# Mutating an antibody Fv against an archaeal DsrE family protein

The target is a DsrE family protein from Archaea, possibly a single domain of it. Every structure and binding outcome here is a computed prediction, with nothing measured at the bench.

Target sequence: MAEDVLIVLNDAPYGTEKSYNGLRLAITLQARSNSVKVFLMADSVSCGLPKQETPPGYYNIGEMLERVLAKGGRVAACGSCMKARGLTVEGLVKGIEQGSMALLSEWTEKCGKIHSF

Starting Fv, heavy chain (HC) and light chain (LC): VH: QVQLVQSGGEVKKPGASVKVSCKASGYGSDLPGVSWVRQAPGQGLEWMGWINAEIRISKYAQKVQGRVSMTIDTHTSTANMELRSLRSDDTAVYYCAKLQYDEERGYYENSMDVWGQGTTVTVSS VL: DVVMTQSPLSLPVTLGQPASISCRSSQSLVDYRGITHLSWFQQRPGQSPRRLIYKASNRSSGVPDRFSGSGSGTDFTLKISRVEAEDVGVYYCMQADKYPVTFGGGTKVEIK

The two are predicted to dock like this:
Amino acid sequence: MAEDVLIVLNDAPYGTEKSYNGLRLAITLQARSNSVKVFLMADSVSCGLPKQETPPGYYNIGEMLERVLAKGGRVAACGSCMKARGLTVEGLVKGIEQGSMALLSEWTEKCGKIHSF
Amino acid sequence: QVQLVQSGGEVKKPGASVKVSCKASGYGSDLPGVSWVRQAPGQGLEWMGWINAEIRISKYAQKVQGRVSMTIDTHTSTANMELRSLRSDDTAVYYCAKLQYDEERGYYENSMDVWGQGTTVTVSS
Amino acid sequence: DVVMTQSPLSLPVTLGQPASISCRSSQSLVDYRGITHLSWFQQRPGQSPRRLIYKASNRSSGVPDRFSGSGSGTDFTLKISRVEAEDVGVYYCMQADKYPVTFGGGTKVEIK
């Protein structure tokens, strides 16, 4: 039976490997036919910025988010967290939704498994 | 020690496609990532692209973008590179090379620590 | 594209003597973490390339200690402290800091 899995990210990309590991889990779960929802909180809202560049062979958080979306996952970024950082959902990778505590609560109630990074 | 064993050489006509395989064998033979590099006769090395099956992301060199596909089957530890719409200047030896695992950081780097023996692809009328 | 320029193109050497190969990149190969994405490869006649050095100065497992890499930023050097007959071949530097990955033109090492 496929699971509906919520992954919450908190850390900025590239400062630690936490956001990388959360997205790696998301991608791996999708490969196993699970439904994935990713919620970007706090500093992790910057994971959604476009045009990220990393050395060849090194992971790229923006590309990993695009991969999650391309495979039917949902990604939302905390609206107040973005506003505090001067970001808008329109300035993020296409397909990322504006999120709220209400949305996070809904996803928390409806998803069978929850991981926070 | 991991070894990369590639498929045999091929002769193709212009406009055809070729698929080169690269199989990891030996102790610790997982193959979650490879680069593909080619070498035209008497020439240097040219990077074609890489794939990381763990994060399911690939990147191709602009010169072959649109004509190349790279896949990895993690169950069989086999990478495949397909080059379509072949031209005579695609004649080369094609190499696969393994991405190196960074144990400290938990991800792969593109430093090509182990190479296959090479696959000669000849494109001629 | 990052251009990798090797010199010399041909390097005749005497057995037992040192050899030095230069590689210069058109851009710094140091990333935001301070990692230098420069590797050196040896291709013996009729064989596939073999990695000698990665991250500018780290010797690959099984590579003799007569091989060493140095340099930073844009200027890099591969040294062989005492050349042996088996060191004949073409040597390539490679950058993996920026897409596309690019190689130097090669340096052919031959015994005099």

Residues are numbered sequentially along each chain, without an antibody numbering scheme. Those marked HC or LC belong to the binder.

The starting design straddles helices and loops on the target. CDR-H2 covers the helical side, where HC Glu54 and HC Lys59 form salt bridges with target Arg24 and Glu63, and HC Ile55 and HC Ile57 lie against target Met64. In CDR-H3, HC Tyr107 reaches target Glu17, Tyr20, Tyr58 and Tyr59. The target loop containing Pro55, Pro56, Gly57 and Tyr58 meets CDR-L1, CDR-L3 and HC Trp50. Each trial mutates the baseline, meaning the best design so far, and is compared with it.

Trial 1. HC isoleucine 57 to valine is paired with LC alanine 96 to tyrosine. The isoleucine rests on target Glu63 and Met64, while the alanine grazes target Pro55 and Pro56. One would expect this variant to bind more weakly than the baseline, which stays. Its position on the target is too uncertain to read contacts from. Valine may fall short of the helix, or tyrosine may crowd the prolines, but the two effects cannot be separated.

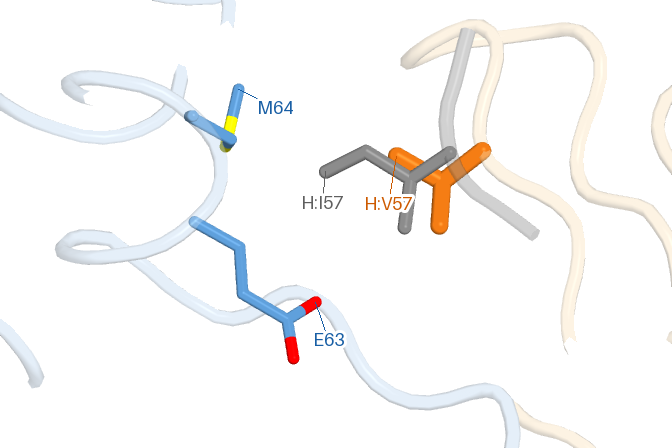
HC isoleucine 57 to valine, with the old side chain in gray, the new one in orange and target Glu63 and Met64 in blue. Here and below, any dashes link polar atoms that lie close in one sampled model; the text follows the consensus of the predictions, so the two can differ.

Trial 2. The mutations are HC arginine 105 to histidine, HC asparagine 110 to methionine and LC tyrosine 32 to phenylalanine. The arginine brushes target Glu17, the asparagine brushes target Pro56 and Gly57, and the tyrosine lies against target Tyr14. In the prediction, this variant performs better than the baseline and replaces it. HC Met110 settles onto target Pro56 and Gly57, LC Phe32 onto target Pro55 and Tyr58, and HC His105 just reaches target Tyr58. HC Tyr108 gains a backbone hydrogen bond with target Gly57, and HC Arg56 no longer sits near the like charge of target Arg67. Nonpolar cover plausibly suits the proline-rich loop, though no single mutation can take the credit.

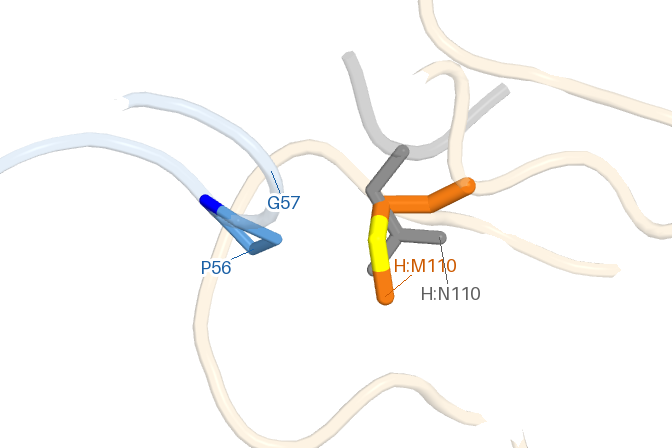
HC asparagine 110 to methionine, shown with target Pro56 and Gly57.

Trial 3. LC phenylalanine 32 to tyrosine, a reversion, comes with LC tyrosine 99 to proline. The phenylalanine covers target Pro55 and Tyr58, and the tyrosine covers target Pro56. With these mutations, the modelled association seems to deteriorate sharply, so neither is kept. LC Tyr32 returns to target Tyr14, and HC Arg56 again approaches target Arg67, pairing positive charges. LC Pro99 still meets target Pro56, but proline offers less surface and constrains the backbone, which may distort CDR-L3. Either mutation could be responsible.

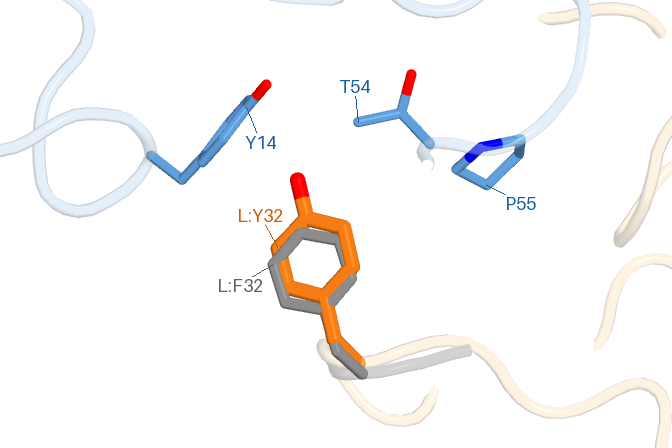
LC phenylalanine 32 to tyrosine, with target Tyr14, Thr54 and Pro55 and the old binder laid onto the new pose.

Trial 4. HC glutamate 54 to tryptophan joins LC tyrosine 99 to valine. The glutamate leans on target Arg24 and forms a salt bridge with it, while the tyrosine sits on target Pro56. Set against the baseline, the variant's predicted binding is judged far worse, and it is dropped. No reliable binding arrangement emerges. Tryptophan cannot supply a negative charge and valine has no ring to lay over a proline, so anchors on both sides of the site are probably weakened together.

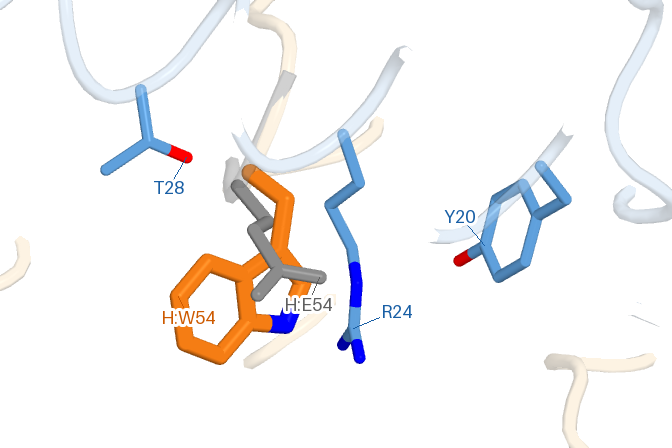
HC glutamate 54 to tryptophan, shown with target Tyr20, Arg24 and Thr28.

Trial 5. The sole mutation is HC isoleucine 57 to lysine, at a residue now resting on target Met64. Carrying it, the modelled complex appears much less stable than the baseline, and the isoleucine stays. The lysine forms a salt bridge with target Glu63, but HC Lys59 loses its own bridge to that residue. The binder shifts, giving up the contact of HC Ile55 with target Ile27 and the backbone bond to target Gly57. The new charge seems merely to compete for an occupied partner while sacrificing a hydrophobic contact.

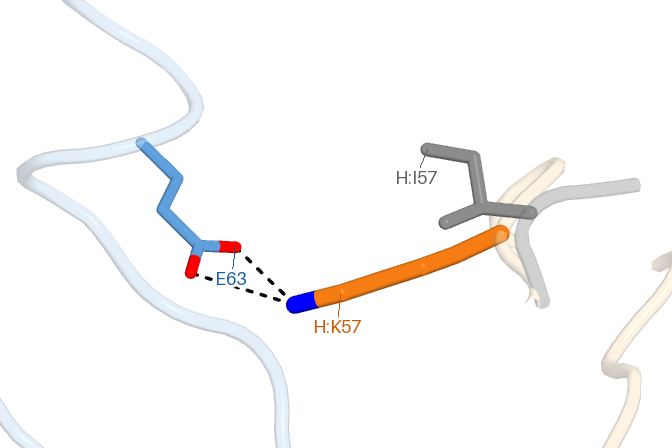
HC isoleucine 57 to lysine, with target Glu63 and the old binder laid onto the new pose.

Trial 6. LC tyrosine 99 to leucine changes only the residue lying over target Pro56. One would expect this variant to bind less tightly than the baseline, so it is set aside. Leucine keeps the proline contact, and HC Arg56 gains one with target Ala31, which leaves the decline unexplained by contacts alone. A branched aliphatic side chain may match the proline less well than tyrosine's flat ring.

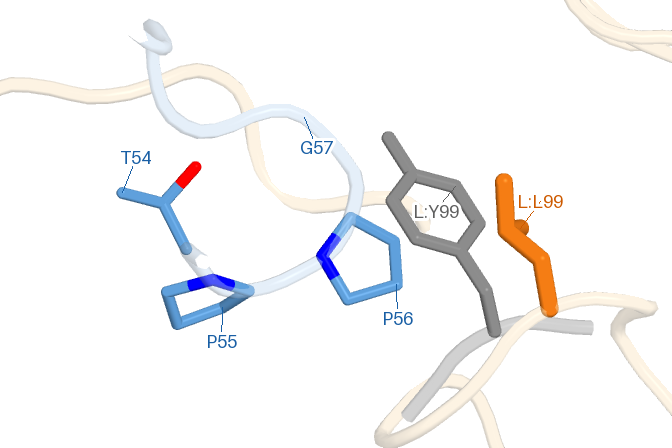
LC tyrosine 99 to leucine, shown with target Thr54, Pro55, Pro56 and Gly57.

Trial 7. HC arginine 56 to leucine accompanies HC methionine 110 to valine. The arginine has a backbone hydrogen bond with target Arg67, and the methionine spans target Pro56 and Gly57. The variant is predicted to perform worse than the baseline, which stands. HC Leu56 keeps the hydrogen bond and meets target Ile27, while HC Ile55 loses that contact. HC Val110 retains only target Pro56, and the bond from HC Tyr108 to target Gly57 disappears. Valine may be too short, though the leucine could also contribute.

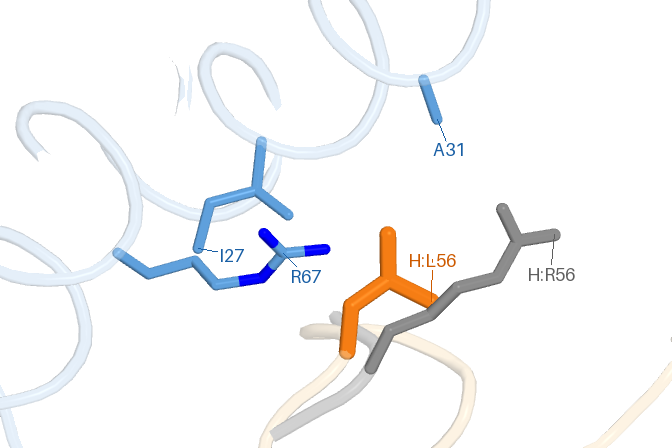
HC arginine 56 to leucine, shown with target Ile27, Ala31 and Arg67.

Trial 8. HC glutamate 54 to phenylalanine alters the salt-bridge partner of target Arg24, with no other mutation. The computed association seems to deteriorate, and the glutamate is retained. The phenylalanine makes no contact with target Arg24 and only skims target Ile27. Together with the tryptophan in trial 4, this suggests that aromatic bulk is a poor substitute for the charge pair.

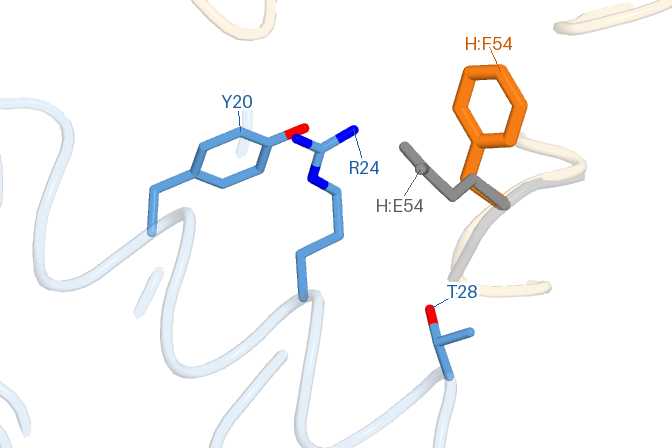
HC glutamate 54 to phenylalanine, shown with target Tyr20, Arg24 and Thr28.

Trial 9. LC tyrosine 99 to phenylalanine removes just the hydroxyl from the ring over target Pro56. Its predicted binding is judged worse than the baseline's, so the tyrosine remains. The phenylalanine makes only glancing contact with the proline, and HC Ile55 leaves target Ile27. An aromatic ring alone is apparently insufficient. The hydroxyl may help seat the ring, although no hydrogen bond to the target accounts for this.

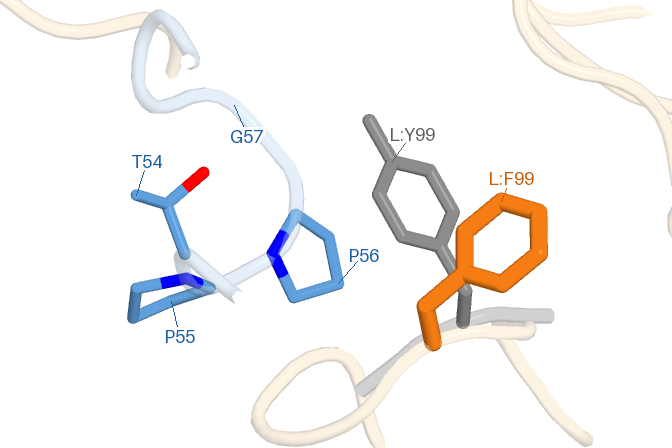
LC tyrosine 99 to phenylalanine, shown with target Thr54, Pro55, Pro56 and Gly57.

Trial 10. HC glutamate 109 to leucine is combined with LC aspartate 31 to glycine. Neither acidic residue touches the target consistently in the baseline. Carrying both mutations, the modelled complex appears more stable, and it becomes the baseline. HC Leu109 lies against target Tyr58, while LC Gly31 stays clear of the target. HC Tyr107 adds contacts with target Glu17 and Tyr59, and LC Phe32 with target Tyr14, although HC Tyr108 loses its backbone bond. The leucine's hydrophobic contact is a plausible cause, but so is shedding negative charge or loosening CDR-L1.

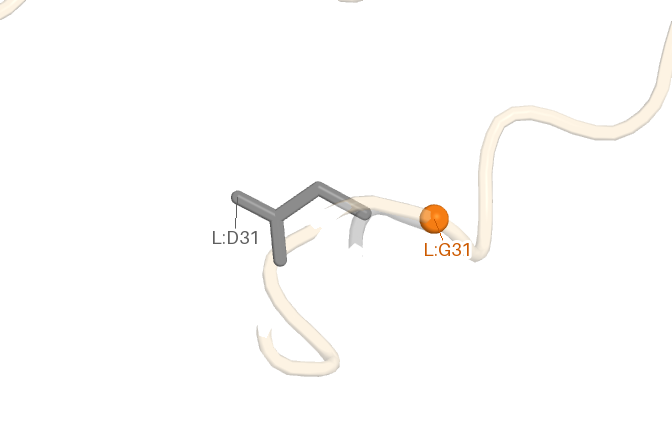
LC aspartate 31 to glycine, with the old binder laid onto the new pose and no target residue near enough to draw.

Trial 11. LC histidine 37 to phenylalanine changes a single residue, one that rests on target Pro55. One would expect this variant to bind more tightly than the baseline, and it is carried forward. The phenylalanine keeps target Pro55 and also reaches target Tyr58. Elsewhere, HC Arg56 takes over from HC Ile55 against target Ile27. The gain belongs to this mutation, probably because a larger, less polar ring better fits the surface formed by the proline and tyrosine.

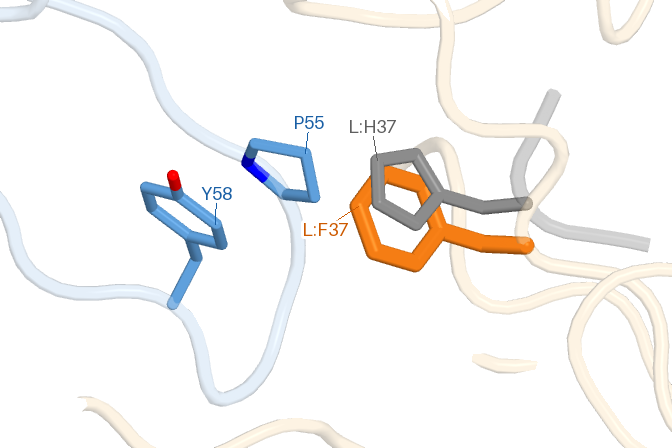
LC histidine 37 to phenylalanine, shown with target Pro55 and Tyr58.

Trial 12. The mutations are HC leucine 99 to tryptophan, HC leucine 109 to methionine and LC phenylalanine 32 to leucine. HC Leu99 grazes target Gly57, HC Leu109 covers target Tyr58, and LC Phe32 meets target Tyr14, Thr54, Pro55 and Tyr58. In the prediction, the variant performs far worse than the baseline and is discarded. LC Leu32 keeps the same partners, but HC Met109 leaves target Tyr58 and only brushes target Gly57. HC Trp99 presses on that glycine as HC Met110 loses it, and HC Gly106 loses a backbone hydrogen bond with target Tyr20. The bulky tryptophan may displace CDR-H3, though its effect is not isolated.

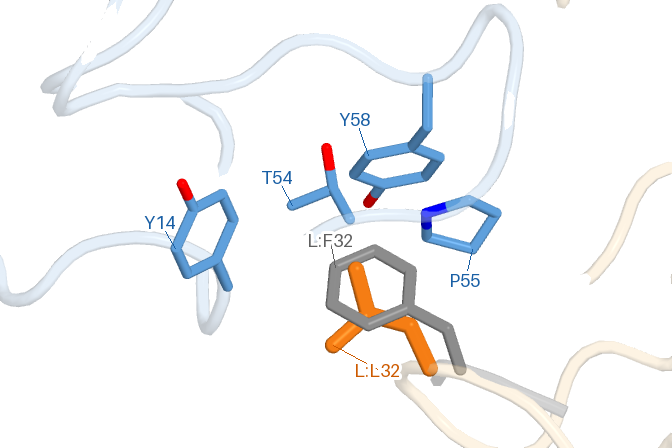
LC phenylalanine 32 to leucine, shown with target Tyr14, Thr54, Pro55 and Tyr58.

Trial 13. HC tyrosine 107 to phenylalanine comes with LC phenylalanine 37 to histidine, a reversion. The tyrosine touches target Glu17, Tyr20, Tyr58 and Tyr59, and the phenylalanine touches target Pro55 and Tyr58. With this pair, the modelled association seems to hold about level, and the baseline is unchanged. HC Phe107 loses only target Tyr20, whose hydrogen bond passes from HC Gly106 to HC Glu54. LC His37 leaves target Pro55 but hydrogen bonds to target Tyr58. The hydroxyl of HC Tyr107 looks dispensable here, though the two mutations may offset each other.

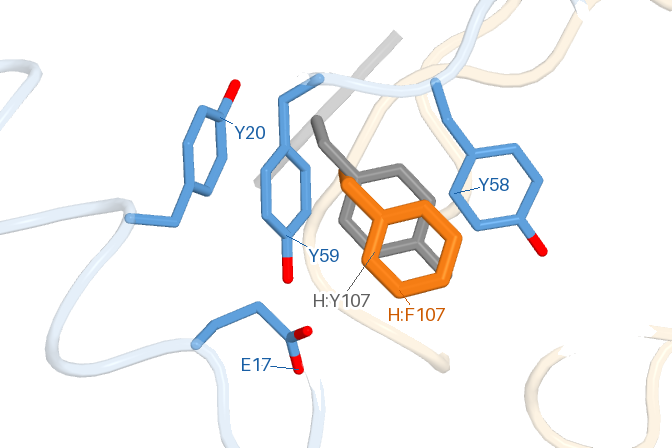
HC tyrosine 107 to phenylalanine, shown with target Glu17, Tyr20, Tyr58 and Tyr59.

Trial 14. HC tryptophan 50 to serine, HC arginine 56 to alanine and LC phenylalanine 37 to aspartate are made together. The old residues lie, respectively, against target Gly57, target Ile27 and Arg67, and target Pro55 and Tyr58. Predicted binding is judged far worse than the baseline's, and none is kept. The serine and aspartate lose steady hold of the target, and the alanine makes only a backbone hydrogen bond with target Arg67. The binder moves, pulling HC Ile55 off target Met64 and HC Ile57 off target Glu63. Removing so much side-chain surface probably unseats it.

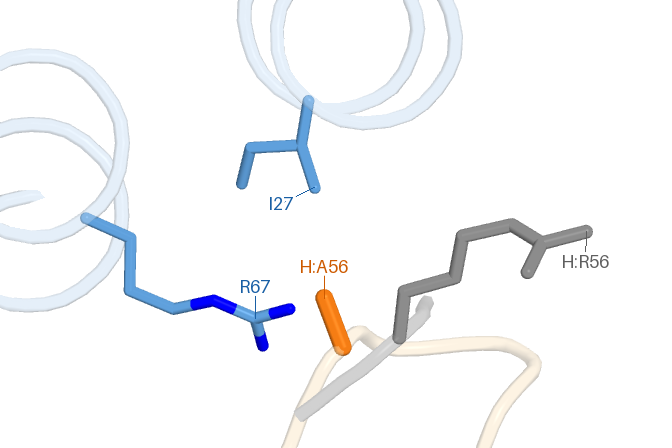
HC arginine 56 to alanine, with target Ile27 and Arg67 and the old binder laid onto the new pose.

Trial 15. HC tyrosine 107 to leucine replaces only the ring that spans target Glu17, Tyr20, Tyr58 and Tyr59. Carrying it, the modelled complex appears much less stable than the baseline, so the tyrosine stays. Leucine reaches target Tyr58 alone, and HC Arg56 and HC Ile57 also lose contacts on the helices. Since phenylalanine keeps most of this position's partners in trial 13, a broad aromatic ring seems to be what this cluster of tyrosines requires.

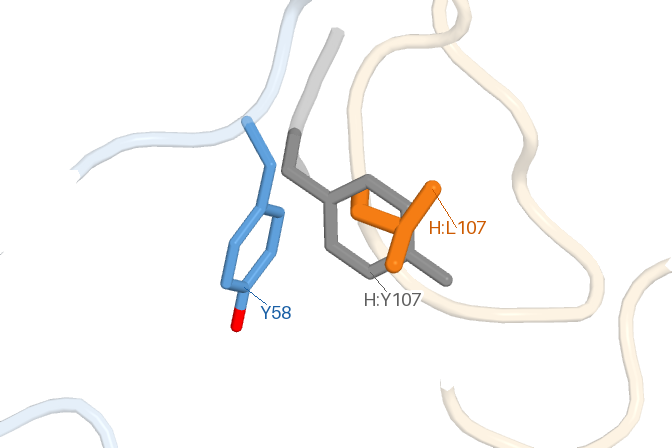
HC tyrosine 107 to leucine, with target Tyr58 and the old binder laid onto the new pose.

The best design overall comes from trial 11. It carries HC His105, Leu109 and Met110 with LC Gly31, Phe32 and Phe37. It is predicted to bind far better than the starting design, and its interface is modelled with confidence.

Final sequence: VH: QVQLVQSGGEVKKPGASVKVSCKASGYGSDLPGVSWVRQAPGQGLEWMGWINAEIRISKYAQKVQGRVSMTIDTHTSTANMELRSLRSDDTAVYYCAKLQYDEEHGYYLMSMDVWGQGTTVTVSS VL: DVVMTQSPLSLPVTLGQPASISCRSSQSLVGFRGITFLSWFQQRPGQSPRRLIYKASNRSSGVPDRFSGSGSGTDFTLKISRVEAEDVGVYYCMQADKYPVTFGGGTKVEIK

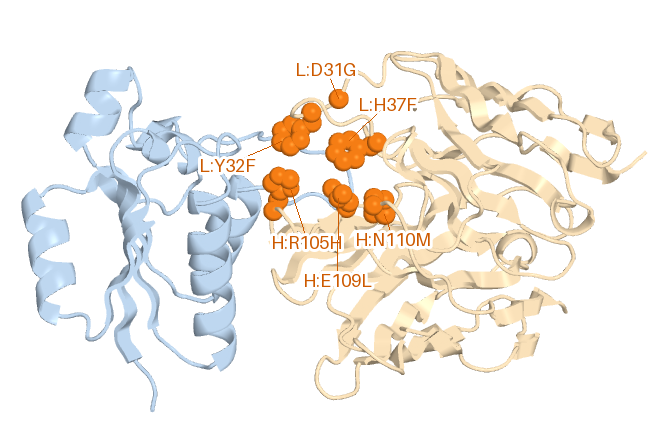
The final complex, with the target in pale blue, the binder in pale orange and side chains that differ from the start as orange spheres.

The predictions favor a binder that wraps the target loop from Pro55 to Tyr58 in aromatic and nonpolar side chains. Phenylalanine at LC 37, tyrosine at LC 99 and an aromatic ring at HC 107 have support from single mutations. LC Phe32, HC Leu109, HC Met110 and HC Trp50 add to that cover, although each is tested only alongside other mutations. At its edge, the unmutated LC Arg33 forms a salt bridge with target Glu17 and hydrogen bonds with target Tyr14, Tyr58 and Tyr59.

On the helices, the predictions favor complementary charges around a hydrophobic center: HC Glu54 facing target Arg24, HC Lys59 facing target Glu63, and isoleucines at HC 55 and 57 near target Met64 and Glu63. They disfavor trading the glutamate for an aromatic ring, adding a competing lysine at HC 57, and replacing the rings at LC 99 or HC 107 with aliphatic side chains.